The target is a type II toxin-antitoxin system PemK/MazF family toxin from Enterobacterales.

Target sequence: MPPKKGTSKFKRGQIWNIDLSPTRGHEIRTGVKDNTRPCLILSPSNVNNIGMVFIAPITQGASDIASEEGFLVTLSGAGTKTAGKIVLNQSRFLDIKDRVSSSSPVEKVDNYIVEECLGKLNAILDLELEEED

Starting antibody Fv, numbered sequentially along each chain: VH: DVQLQESGPSLVKPSQTLSLTCSVTGDIISSRIWSWIRKFPGNRLEYMGYVDGSGNTLYNPSLKSRISITRDTSKNQYYLDLNSVTTEDTATYYCANKQLDYWGQGTLVTVSA VL: DIVLTQSPATLSVTPGNSVSLSCRASQSILNIIHWYQQKSHESPRLLIKYGRRLQSGIPSRFRGRGRGTRFRLSINSVETEDFGMYFCQQDYSTPLTFGGGTKLEIK

Co-folded model of the target and the binder:
Amino acid sequence: MPPKKGTSKFKRGQIWNIDLSPTRGHEIRTGVKDNTRPCLILSPSNVNNIGMVFIAPITQGASDIASEEGFLVTLSGAGTKTAGKIVLNQSRFLDIKDRVSSSSPVEKVDNYIVEECLGKLNAILDLELEEED
Amino acid sequence: DVQLQESGPSLVKPSQTLSLTCSVTGDIISSRIWSWIRKFPGNRLEYMGYVDGSGNTLYNPSLKSRISITRDTSKNQYYLDLNSVTTEDTATYYCANKQLDYWGQGTLVTVSA
Amino acid sequence: DIVLTQSPATLSVTPGNSVSLSCRASQSILNIIHWYQQKSHESPRLLIKYGRRLQSGIPSRFRGRGRGTRFRLSINSVETEDFGMYFCQQDYSTPLTFGGGTKLEIK
Repeated sequence: MPPKKGTSKFKRGQIWNIDLSPTRGHEIRTGVKDNTRPCLILSPSNVNNIGMVFIAPITQGASDIASEEGFLVTLSGAGTKTAGKIVLNQSRFLDIKDRVSSSSPVEKVDNYIVEECLGKLNAILDLELEEED
Repeated sequence: DVQLQESGPSLVKPSQTLSLTCSVTGDIISSRIWSWIRKFPGNRLEYMGYVDGSGNTLYNPSLKSRISITRDTSKNQYYLDLNSVTTEDTATYYCANKQLDYWGQGTLVTVSA
Repeated sequence: DIVLTQSPATLSVTPGNSVSLSCRASQSILNIIHWYQQKSHESPRLLIKYGRRLQSGIPSRFRGRGRGTRFRLSINSVETEDFGMYFCQQDYSTPLTFGGGTKLEIK
């Protein structure tokens, strides 16, 4: 791993407008060439400093992508500037430095939103082994 | 830290409107999503609904159009109105945040003639 | 609505022994289930989120497990402070629903 010069500007809990192009299949999209949309950073700084950042996109669409609460975390009315729902089953790692056009995040959300996202993402990915009953 | 406190009448007559207030301290009400829950005799819990920081609501369908949850950001309070009550609405009413990790102490409301 | 069925309704235990409380969902809810304790004259207290995530200040003798439709809350070496009601709650689909509760009482 090459050494890093400084701390990445990308931090867990920040929302950035990120170009998700190209998209395929059931991947979330804007319907135009430039598929830029708000995304929440979920990876911690020590991961982000390496270069790949784990993000979840945010949509305002009334899509049936995931109508169940288990795939979504609602931002509308949660005191954030960004409205919509975080779509956790669309999460991915991206090298985002060339996918953002701004020098600063849109905002940083409260930690409880991040905690909800991580809990639901854990459930989506079935990350814990269990013994049989 | 965040604290919630219910207030309102302890006795309501059938067919009237049950009106409760939740006072929030330690947080700004417009920054979060706030819920009402009730516990019936016999320990059955029912999630009633929420109001978000923009005033949008989501209600349990079992309450249909009988329920209204509103807020007053200048007083840092949110409210429950349940109209056309019957004795079946007798319960302890709790306010809580949406995540249900901060709860008020609860207030018993009896619906009786 | 997703129905959560808790069993048994009442569980009598001598302090020091271990218990397991059951919660069954009418459909799969992954592990998006939360557990609450409610003692007499108190508000519900969140114990576990997302099936297994122990909340701050909750003793490690509490453990949750399960995925899909079958869930359990275990208490290793029950203490006298643990007696009370226990509820499961699903956060997978609206409306949010609770189980009917299990009363944990001294034998």

All structures and effects on binding here are a model's predictions, presumably reasonable but not measured.

## Mutant 1

Problem: Is a mutant with heavy Gln99Leu and light Tyr92His predicted to bind less well than the reference, at present the starting design?

Solution: Yes, less well. Heavy Gln99, in CDR-H3, packs against target Tyr112 and hydrogen-bonds to Glu116, a bond leucine cannot make. Light Tyr92, in CDR-L3, rests on target Glu68 and Gly70. The mutant cannot be placed reliably, so its contacts are unknown, and either replacement could be responsible.

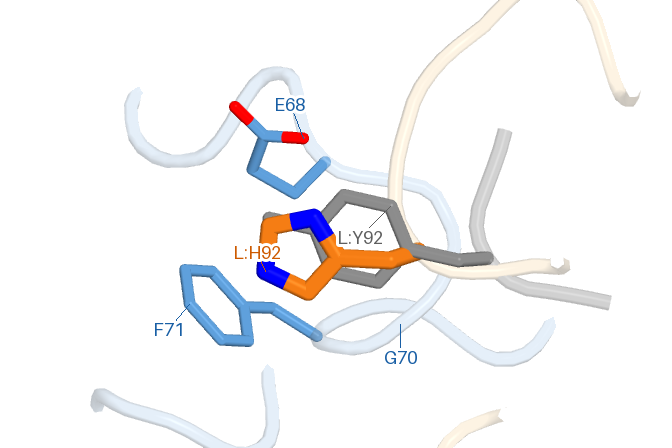
Light Tyr92His near target Glu68, Gly70 and Phe71, with the old side chain gray, the new one orange and target residues blue. Here and below, any dashes link polar atoms that lie close in one sampled model; the description keeps to bonds found in a majority of the models.

## Mutant 2

Problem: What affinity change is expected from heavy Ser54Asp?

Solution: A decrease. This CDR-H2 serine only grazes target Gly77. A negative charge may be unwelcome beside that loop, but the model finds no dependable binding arrangement to support the idea.

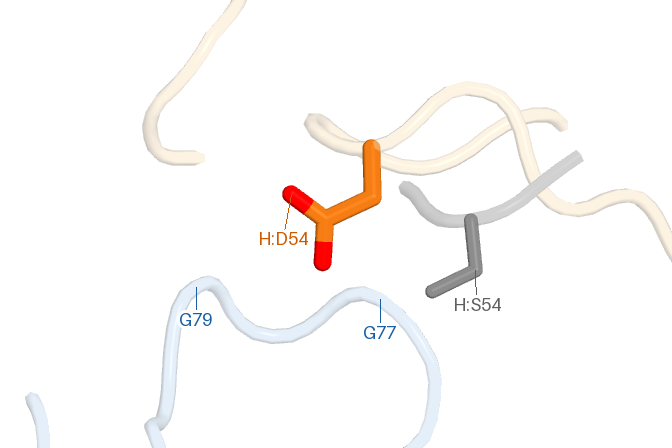
Heavy Ser54Asp beside target Gly77 and Gly79.

## Mutant 3

Problem: How does predicted affinity respond to heavy Gly53Asn with light Tyr50Glu?

Solution: It falls. Heavy Gly53 makes a backbone hydrogen bond with target Gly77, while light Tyr50, in CDR-L2, lies against the target helix at Gly119 and Lys120. Asparagine might crowd the loop, and glutamate gives up an aromatic packing surface. With the mutant's position uncertain, both explanations remain guesses.

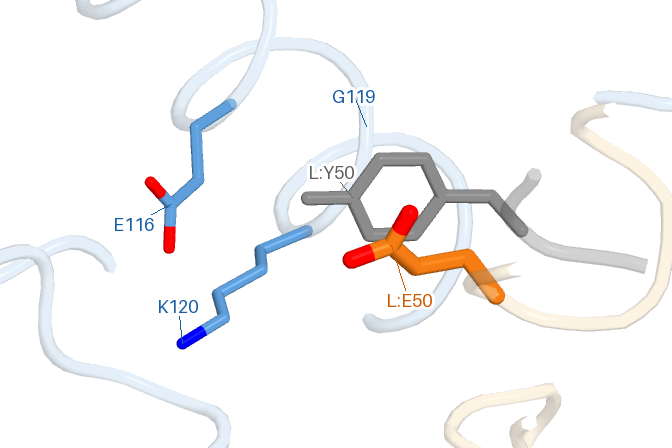
Light Tyr50Glu with target Glu116, Gly119 and Lys120.

## Mutant 4

Problem: Imagine the reference changed only by light Asp91Glu. How would its affinity compare?

Solution: Much higher, by prediction. The CDR-L3 aspartate sits near the like charge of target Glu116. Glutamate, one carbon longer, forms a salt bridge with target Lys120 and a backbone hydrogen bond with Gly70. The extra reach plausibly outweighs repulsion from target Glu116 and now Glu69. Elsewhere, heavy Lys98 pairs with target Glu69 and light Tyr92 gains packing on target Phe71. This mutant becomes the reference.

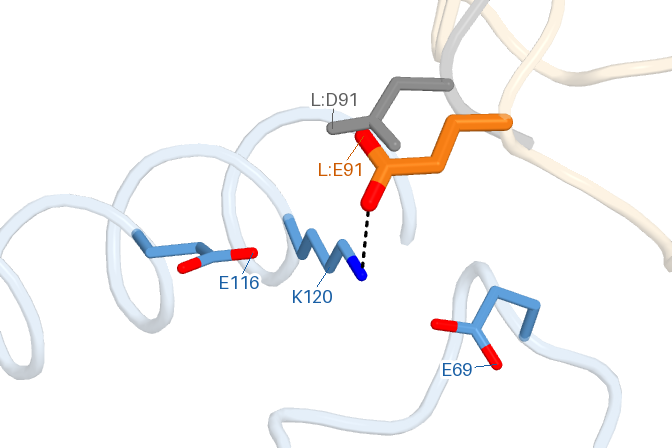
Light Asp91Glu among target Glu69, Glu116 and Lys120.

## Mutant 5

Problem: Does heavy Asp101Asn weaken predicted binding relative to the reference?

Solution: No, it stays about the same. Neither residue at this CDR-H3 position keeps a lasting contact with the target, which may be why the charge matters little. Heavy Arg32 picks up a salt bridge with target Asp110, without evident benefit. The reference stands.

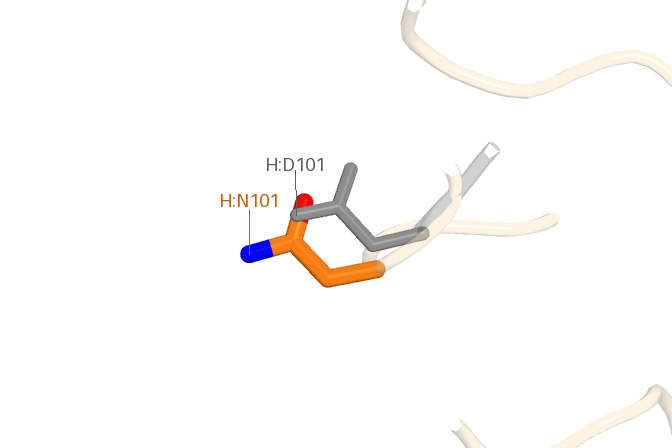
Heavy Asp101Asn, with no target residue close enough to draw.

## Mutant 6

Problem: What is the expected affinity change for heavy Arg32Lys with heavy Ser54Asn?

Solution: An increase. In CDR-H1, heavy Arg32 only brushes target Gly77, Ala78 and Tyr112, whereas lysine packs against Tyr112 and forms a salt bridge with Asp110. Heavy Asn54 skims target Ser76 and Gly77, and heavy Ser31 gains a backbone hydrogen bond with target Gly79. Lysine's contacts offer a tempting explanation, but the replacements arrive together and the credit cannot be divided. Both enter the reference.

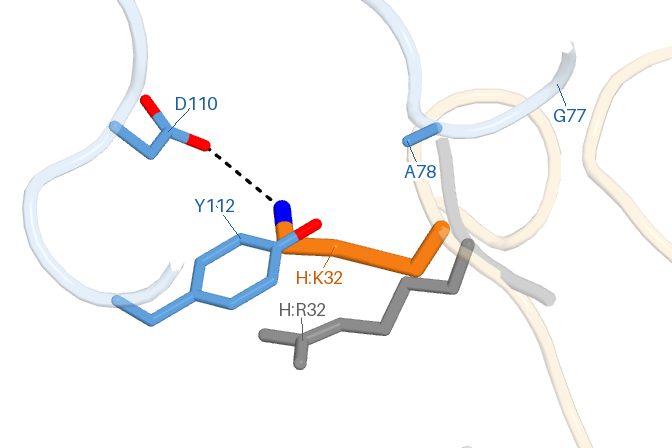
Heavy Arg32Lys with target Gly77, Ala78, Asp110 and Tyr112.

## Mutant 7

Problem: What happens to predicted affinity with heavy Lys32Thr?

Solution: It falls sharply. Short, neutral threonine loses the salt bridge with target Asp110 and makes only glancing contact with Tyr112. This single replacement suggests that the position benefits from lysine's combination of a positive tip and a hydrocarbon stem that can lie against a ring. Lysine stays.

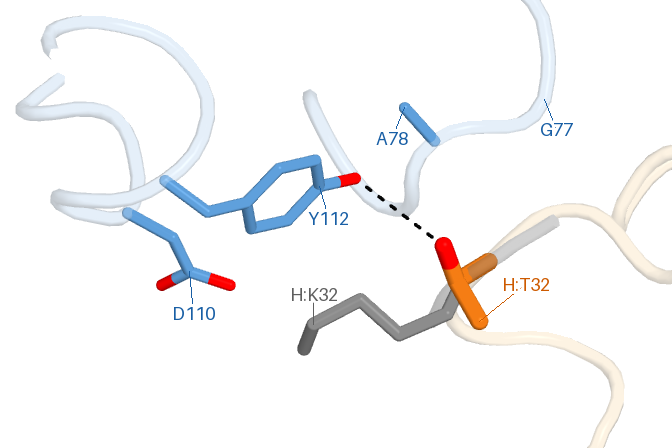
Heavy Lys32Thr with target Gly77, Ala78, Asp110 and Tyr112.

## Mutant 8

Problem: Suppose the only difference from the reference is light Asn31Ser. Where would its affinity lie?

Solution: Higher, the model predicts. The CDR-L1 asparagine packs against target Ala123; serine scarcely reaches it, and neighboring light Leu30 takes up contact there. Light Glu91 also loses its backbone bond to target Gly70. A smaller residue may let the loop settle better, although the contacts do not clearly explain the gain. The mutant is the new reference.

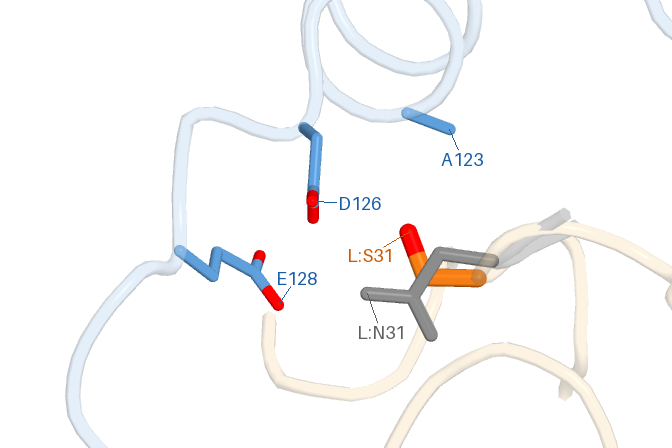
Light Asn31Ser near target Ala123, Asp126 and Glu128.

## Mutant 9

Problem: Is the light Ile32Phe mutant expected to bind less well than the reference?

Solution: No, about as well. This CDR-L1 isoleucine packs on target Gly70 and Ala123, and phenylalanine extends the contact to Lys120 and Ile124. However, light Leu30 loses its hold on target Ala123 and Ile124, so the ring seems largely to take over its neighbor's work. Isoleucine remains.

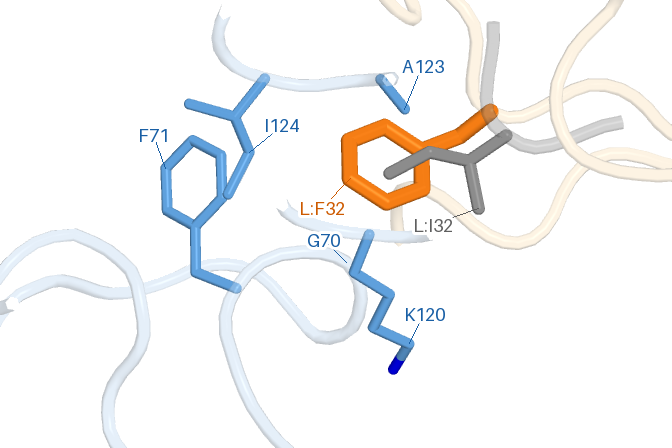
Light Ile32Phe among target Gly70, Phe71, Lys120, Ala123 and Ile124.

## Mutant 10

Problem: What change in affinity should we expect from heavy Lys98Ser with light Ser93Arg?

Solution: A decrease. In CDR-L3, arginine turns serine's hydrogen bond with target Glu68 into a salt bridge with packing. In CDR-H3, serine gives up lysine's salt bridge with target Glu69. That loss may outweigh the gain, especially with acidic light Glu91 near target Glu69 in the reference, but neither replacement is tested alone. Neither is kept.

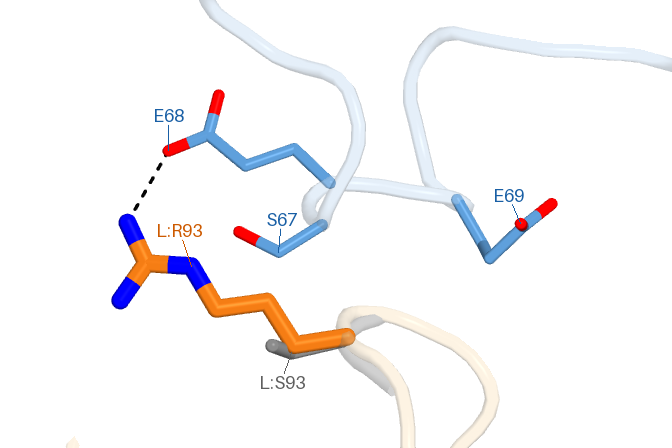
Light Ser93Arg beside target Ser67, Glu68 and Glu69.

## Mutant 11

Problem: How does predicted affinity change with light Leu30Gly and light Arg52His?

Solution: It drops steeply. Light Leu30 covers a hydrophobic patch of target Phe71, Ala123 and Ile124, which glycine leaves untouched. In CDR-L2, histidine still packs against target Glu128, though it largely lacks arginine's positive charge. Lost hydrophobic packing is a likely cause, but the pair leaves that unproven. The reference is unchanged.

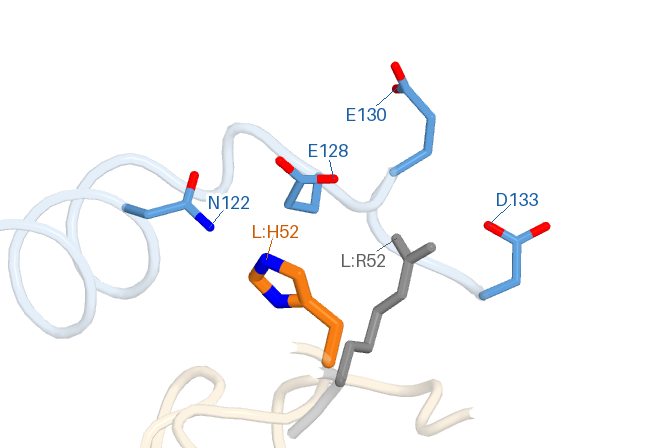
Light Arg52His near target Asn122, Glu128, Glu130 and Asp133.

## Mutant 12

Problem: Picture the reference with only heavy Ser31Lys added. How would its affinity compare?

Solution: Roughly unchanged, as modelled. Both residues hydrogen-bond to target Gly79 through the backbone, which may make the side chain's identity secondary. Lysine adds packing on that glycine, and light framework Arg65 pairs with target Asp133, to little apparent effect. Serine stays.

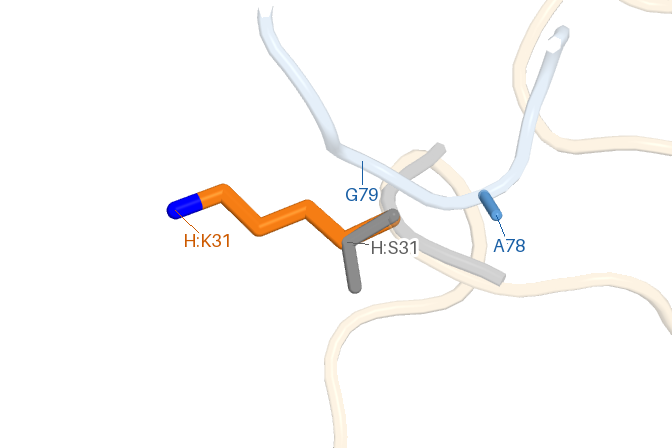
Heavy Ser31Lys beside target Ala78 and Gly79.

## Mutant 13

Problem: Does heavy Ile33Gly bind less well than the reference in the model?

Solution: Yes, far less well. The CDR-H1 isoleucine packs against target Thr74 and Ala78, while glycine merely grazes Gly77. Heavy Lys32 also loses its packing on target Tyr112, and heavy Gly53 its backbone bond with target Gly77. Isoleucine's bulk therefore appears to support the surrounding contacts too, and it is retained.

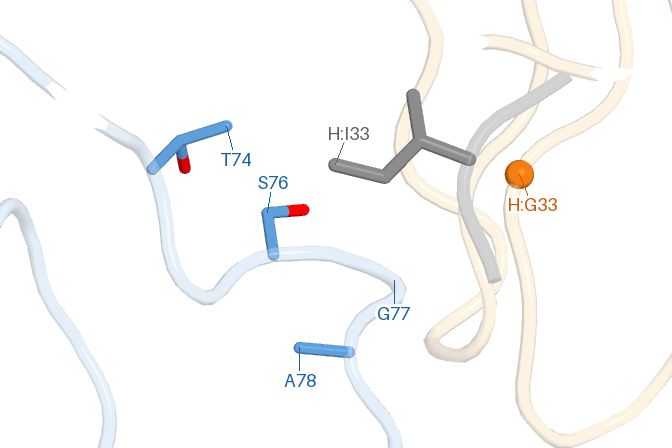
Heavy Ile33Gly with target Thr74, Ser76, Gly77 and Ala78.

## Mutant 14

Problem: What is the expected affinity change for light Leu30Ile?

Solution: None to speak of. Isoleucine keeps the packing on target Ala123 and Ile124 but loses Phe71, while light Glu91 regains its backbone bond with target Gly70. Either branched hydrophobic residue seems to suit the patch, and the reference keeps leucine.

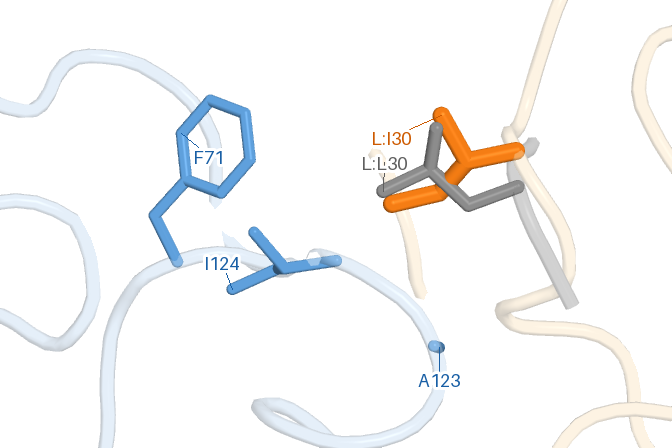
Light Leu30Ile with target Phe71, Ala123 and Ile124.

## What the target wants

The best design overall is mutant 8, carrying heavy Arg32Lys and Ser54Asn with light Asn31Ser and Asp91Glu. It is predicted to bind far better than the starting design, with moderate confidence in its interface.

Final sequence: VH: DVQLQESGPSLVKPSQTLSLTCSVTGDIISSKIWSWIRKFPGNRLEYMGYVDGNGNTLYNPSLKSRISITRDTSKNQYYLDLNSVTTEDTATYYCANKQLDYWGQGTLVTVSA VL: DIVLTQSPATLSVTPGNSVSLSCRASQSILSIIHWYQQKSHESPRLLIKYGRRLQSGIPSRFRGRGRGTRFRLSINSVETEDFGMYFCQQEYSTPLTFGGGTKLEIK

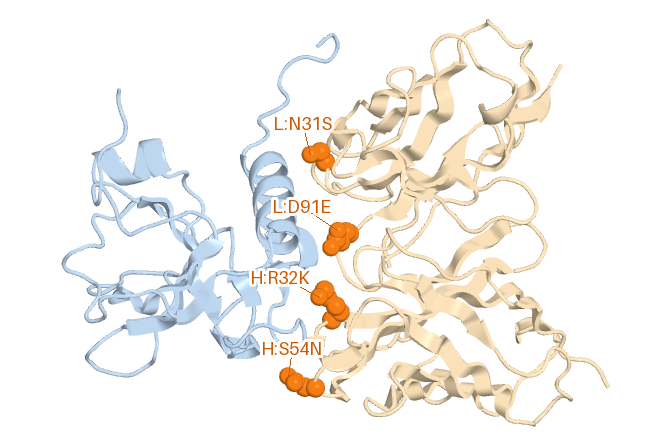
The final complex, with the target pale blue, the binder pale orange and side chains that differ from the start as orange spheres.

The predictions favor charged side chains that reach their partners: glutamate at light 91 for target Lys120, lysine at heavy 32 for target Asp110 and Tyr112, and probably lysine at heavy 98 for target Glu69. They also favor hydrophobic bulk at heavy 33, against target Thr74 and Ala78, and apparently at light 30 and 32, around target Ala123. A small serine suits light 31.

Light Tyr50 and Tyr92 and heavy Gly53 and Gln99 also carry the modelled interface, though they are replaced only in pairs. The predictions argue against shortening heavy 32 or 33, placing aspartate at heavy 54 and, less certainly, stripping the side chain from light 30. Added contacts alone, as at light 32 or heavy 31, bring no clear predicted gain.